Side-chain replacements in a minibinder against VF_1649

The target was the UPF0352 protein VF_1649 from Aliivibrio fischeri.

Target sequence: MAITSKYSNKQIEQMLTEMVDVLDKHRAPADLSLMLVGNIATNVLNQEVPAEQRQIIAEKFAQALLSSLDKPKTH

Starting sequence of the 71-residue minibinder: QNWERFMRNLIIAIMQDPVEDSSEEIRREYRRLLEEEDVKELARALLDFFEENFDDEDYSEILRILKAFAQ

All structures and outcomes described here were computed, and none was confirmed by experiment.

When Q71N was introduced in the first round, the prediction was slightly tighter binding. The starting design could not be placed reliably on the target, whereas the new C-terminal asparagine formed main-chain hydrogen bonds with the backbone of target S5 and K6. These bonds did not involve the side chain, so they did not explain a preference for the shorter amide. The variant became the current lead.

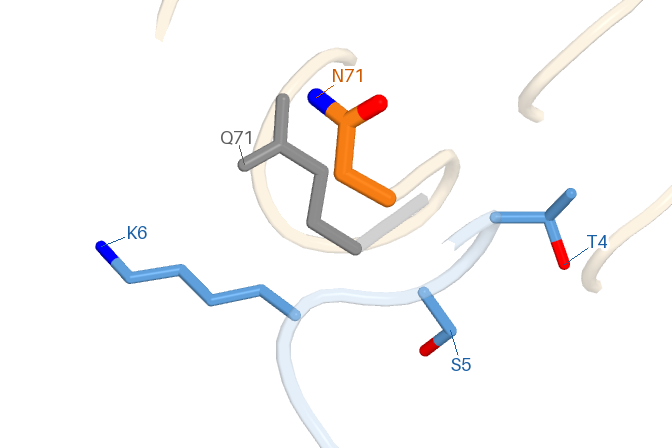
Q71N beside target T4, S5 and K6, with the old side chain in gray, the new one in orange and target residues in blue. Each close-up shows one of several predicted models, with close polar atoms joined by dashes; the description keeps to bonds found in a majority of the models.

With N9Y+E61T in the binder, predicted binding weakened. In the current lead, N9 in helix 1 lay against target A64 and S67 and hydrogen-bonded to S68 and the S67 backbone. Binder E61, in helix 4, contacted target V49, Q53 and I57. The variant had no dependable binding mode and was dropped. Either the bulky tyrosine or the shorter threonine could have been responsible.

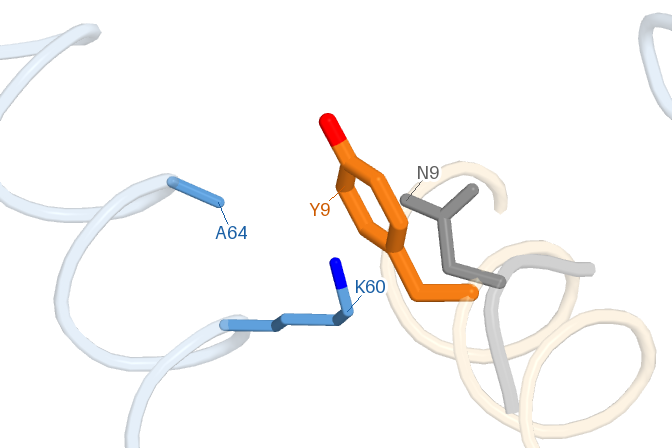
N9Y with target K60 and A64, the old binder superimposed on the new pose.

For D17Q, modelled affinity fell below that of the current lead. Binder D17, in helix 1, had formed a salt bridge with target K60, and with neutral glutamine the binder's placement became uncertain. The charge pair probably helped to hold the helix in position, and aspartate was retained.

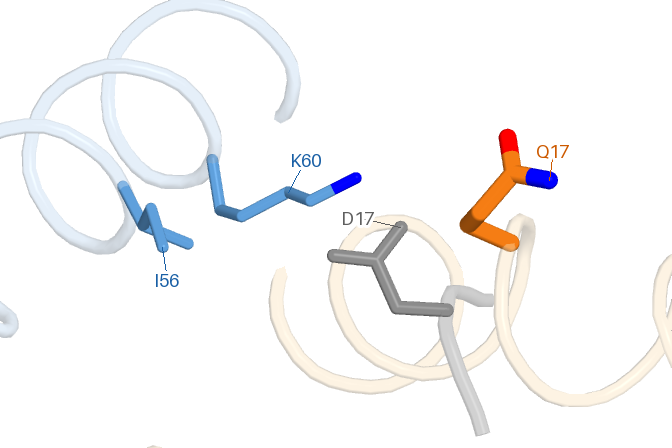
D17Q with target I56 and K60.

R44L, in the fourth round, was a predicted setback. Binder R44, in helix 3, had no lasting contact with the target, yet the leucine variant could not be positioned with confidence. The contacts offered no explanation, and the replacement was discarded.

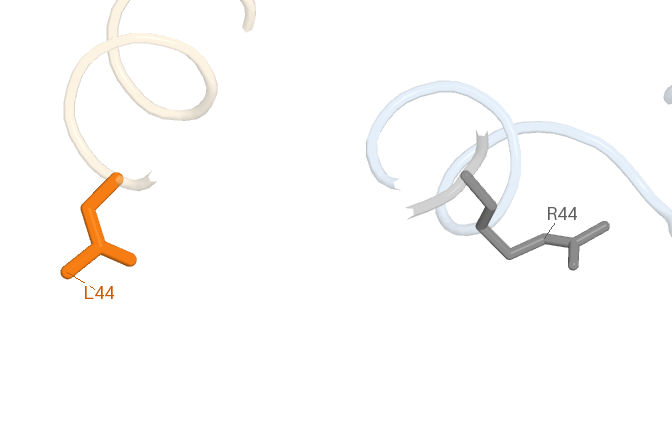
R44L, with the old binder superimposed on the new pose and no target residue near enough to draw.

With N9F included, the binder was expected to underperform the current lead, and it no longer adopted a well-defined pose. A phenyl ring cannot make the hydrogen bonds that asparagine offered to target S67 and S68, and it may also have been too large for the site. Asparagine stayed.

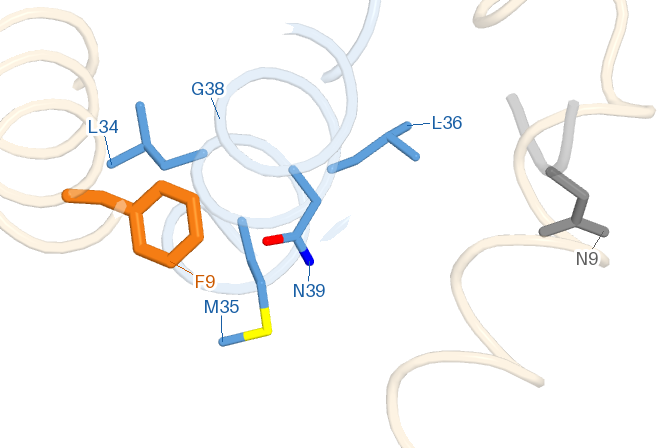
N9F with target L34, M35, L36, G38 and N39, the old binder superimposed on the new pose.

When Q1H was introduced, computed binding held about steady. Glutamine and histidine alike only grazed target E13 from the binder's N-terminus, which suggested that this position contributed little. A hydrogen bond from binder R5 to the backbone of target S68 disappeared without evident cost. The current lead was unchanged.

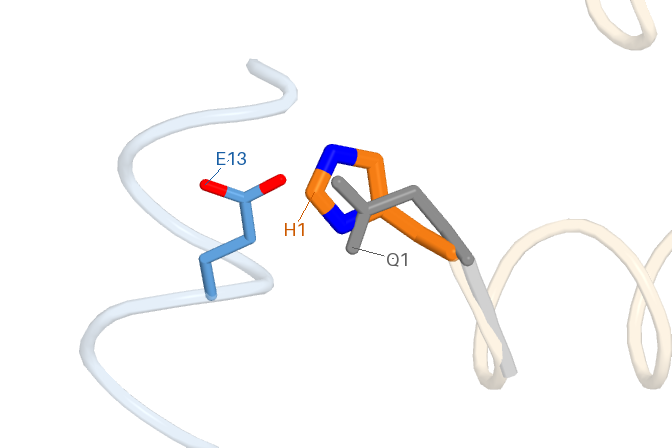
Q1H with target E13.

Once R5Y was placed in the binder, predicted binding weakened. Binder R5, in helix 1, had rested on target S68, hydrogen-bonded to its backbone and formed a salt bridge with target D70. The tyrosine variant lacked a reliable pose and was set aside. Since the hydrogen bond had seemed dispensable in the previous round, the lost charge or the poor fit of a rigid ring was the likelier cause.

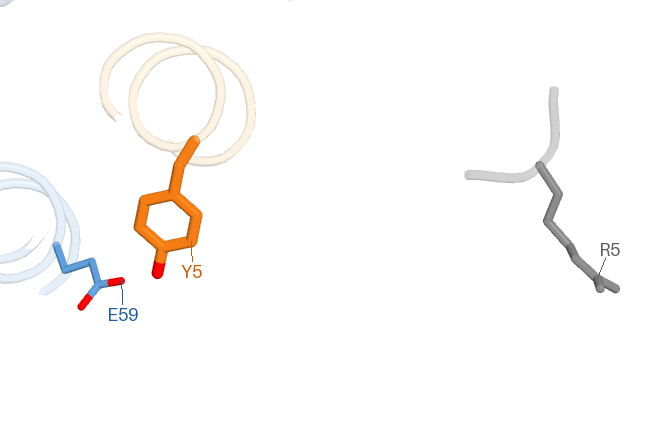
R5Y with target E59, the old binder superimposed on the new pose.

For L10F+L46A, in the eighth round, modelled affinity rose above that of the current lead. Binder L10, in helix 1, had packed against target K60 and A64, and phenylalanine kept these contacts while also reaching target F61. Binder I65 additionally settled against target I57. Position 46, in helix 3 of the binder, made no persistent contact before or after. Broader hydrophobic packing was a plausible explanation, although this round could not separate the replacements. Both were carried forward.

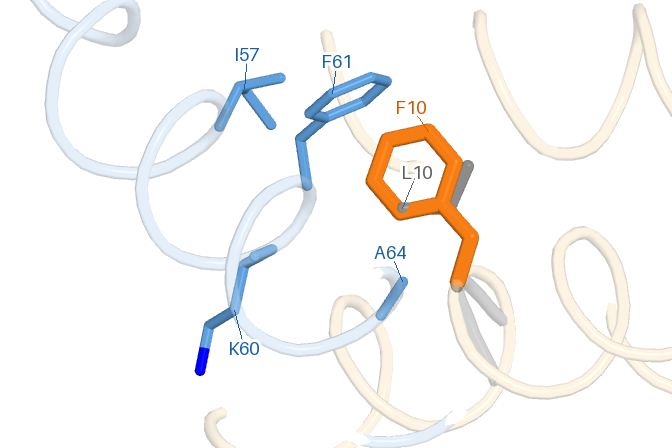
L10F with target I57, K60, F61 and A64.

N71F was predicted to be a slight setback. Binder N71 by then only brushed target S5, K6 and Y7. Phenylalanine lay against target I3, T4 and K6, with a main-chain hydrogen bond to K6, while binder D58 and K67 gained contacts with target Q53 and I3, respectively. The added contacts did not account for the decline, and the replacement was not kept.

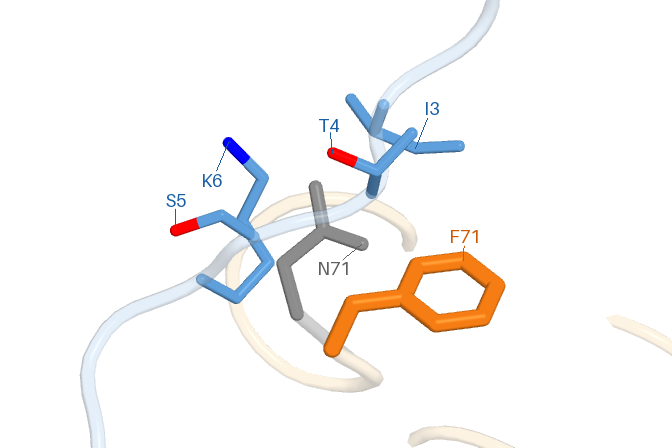
N71F with target I3, T4, S5 and K6.

Carrying N9H, the binder was expected to bind less well than the current lead. Histidine packed against target A64, S67 and S68 and preserved the hydrogen bond to the S67 backbone, but lost the one to S68. That loss may have outweighed the new contacts between binder N71 and target S5. Asparagine was again retained.

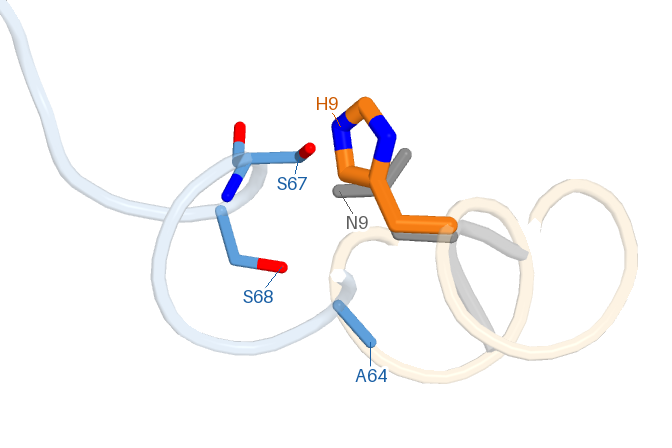
N9H with target A64, S67 and S68.

When the reversion F10L was introduced, the prediction was slightly looser binding. Leucine still touched target K60 and A64 but no longer reached F61, while binder K67 gained contacts with target T4. Because L46A remained in place, this round isolated a modest benefit of phenylalanine, probably from packing against the aromatic target F61. The current lead kept F10.

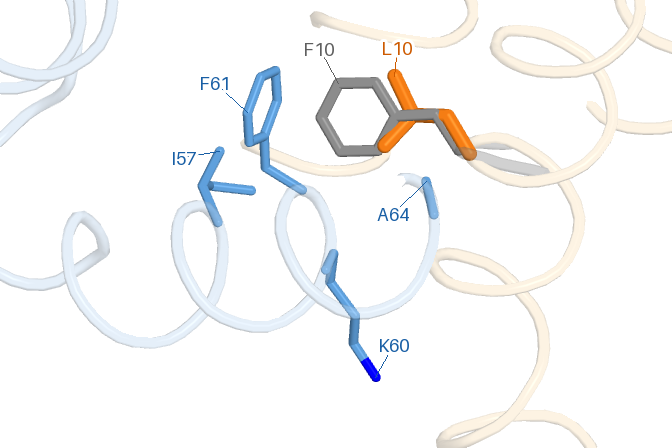
F10L with target I57, K60, F61 and A64.

With I62Y+A68G introduced in the twelfth round, predicted binding improved. Neither of the original helix 4 residues had engaged the target consistently. Tyrosine now packed against target I56, I57 and K60, while glycine made only glancing contact with target Y7. The longer aromatic side chain plausibly reached a nonpolar patch that isoleucine could not, but neither replacement was tested alone. The pair entered the current lead.

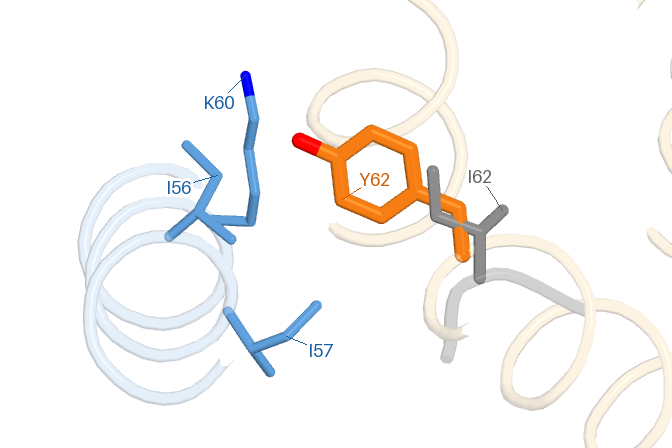
I62Y with target I56, I57 and K60.

For N9D+Y62M, modelled affinity dropped far below that of the current lead. Aspartate stayed against target A64 and S67, but its hydrogen bonds shifted to the S67 side chain and the S68 backbone, consistent with the loss of the amide donor. Methionine touched only target I56, giving up I57 and K60. Elsewhere, binder F6 gained contact with target S68, and binder S60 lost its hydrogen bond to target Q53. The new charge, the reduced packing or both may have caused the drop, and the pair was rejected.

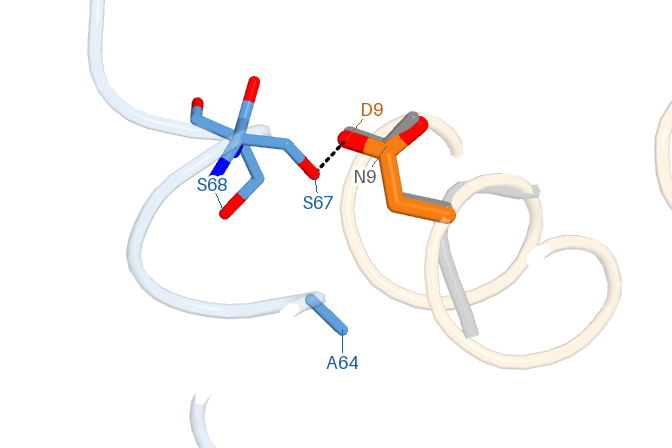
N9D with target A64, S67 and S68.

F6L was a predicted improvement. Binder F6, in helix 1, had contacted target F61, A64 and L65, whereas leucine touched only A64, and the hydrogen bond from binder S60 to target Q53 was lost. The contacts therefore did not explain the gain, though a smaller side chain may have eased crowding beside binder F10, one helical turn away. This variant became the current lead.

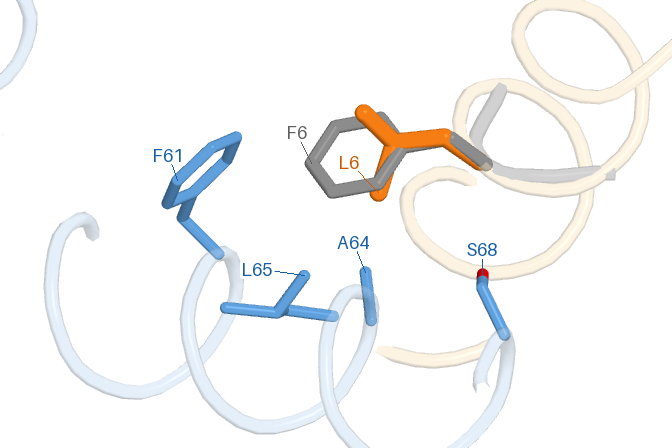
F6L with target F61, A64, L65 and S68.

With Q16H included, the binder was expected to fall short of the current lead. Binder Q16, in helix 1, had hydrogen-bonded to target Q63, while histidine merely skimmed target K60. The flexible amide seemed better able to reach its partner than the ring, and a new hydrogen bond from binder K40 to target N9 apparently did not compensate. Glutamine was kept.

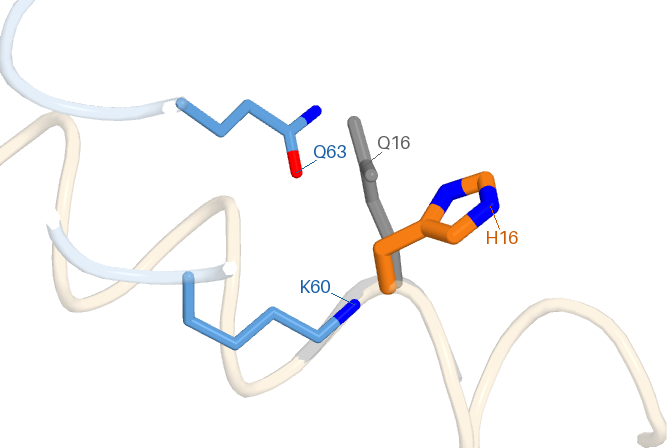
Q16H with target K60 and Q63.

When the reversion N71Q was introduced, computed binding stayed about the same. Binder N71 had rested on target K6, and glutamine formed main-chain hydrogen bonds with target S5 and K6. Binder K40, E41 and S60 also gained hydrogen bonds to target N9, M1 and Q53, respectively, without net benefit. Either amide appeared to serve in this background, and the current lead was left as it was.

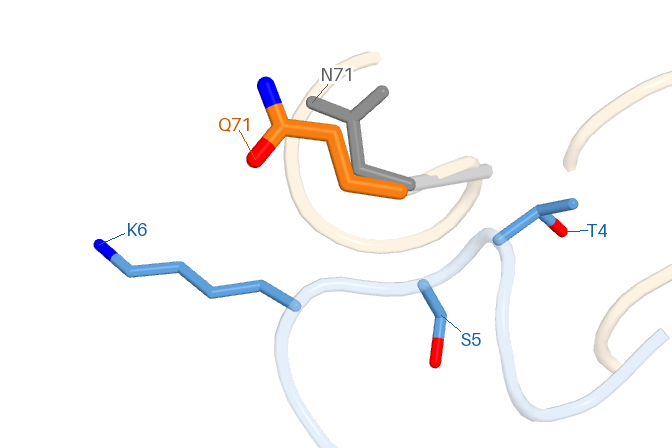
N71Q with target T4, S5 and K6.

The best design overall emerged from the fourteenth round and carried F6L+L10F+L46A+I62Y+A68G+Q71N. It was predicted to bind far better than the starting design, with moderate confidence in the modelled interface.

Final sequence: QNWERLMRNFIIAIMQDPVEDSSEEIRREYRRLLEEEDVKELARAALDFFEENFDDEDYSEYLRILKGFAN

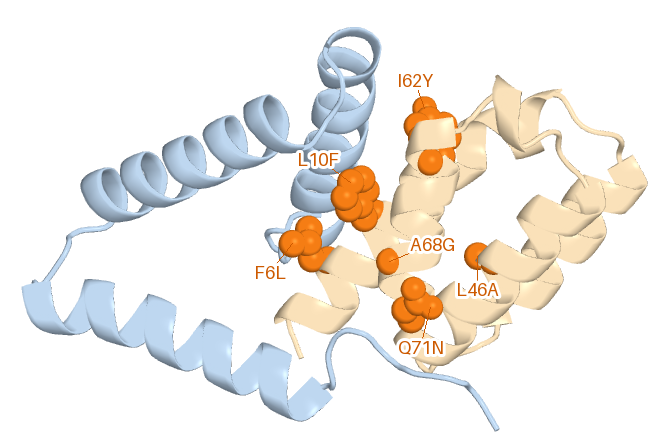
The final complex, with the target in pale blue, the binder in pale orange and side chains that differ from the start as orange spheres.

Taken together, the predictions favored a binder that laid helices 1 and 4 along the target helix running from Q53 to S68. At the hydrophobic center they preferred phenylalanine over leucine at binder position 10, against target K60, F61 and A64, but leucine over phenylalanine at position 6. They also favored tyrosine at binder position 62, over target I56, I57 and K60, although that evidence came only from paired replacements. Binder W3, against target N9, I12, E13 and L16, and binder I65, against target I57, extended the packing but were never varied.

Around this center, the predictions favored closely matched polar residues on the binder: arginine at position 5 for target D70, asparagine at 9 for target S67 and S68, glutamine at 16 for target Q63, and aspartate at 17 for target K60. They disfavored rings at binder positions 5, 9 and 16, removal of the charge at 17, and leucine in place of R44, even though that arginine had no steady partner on the target. Replacements at the binder's termini mattered little, and additional contacts alone were a poor guide to predicted affinity.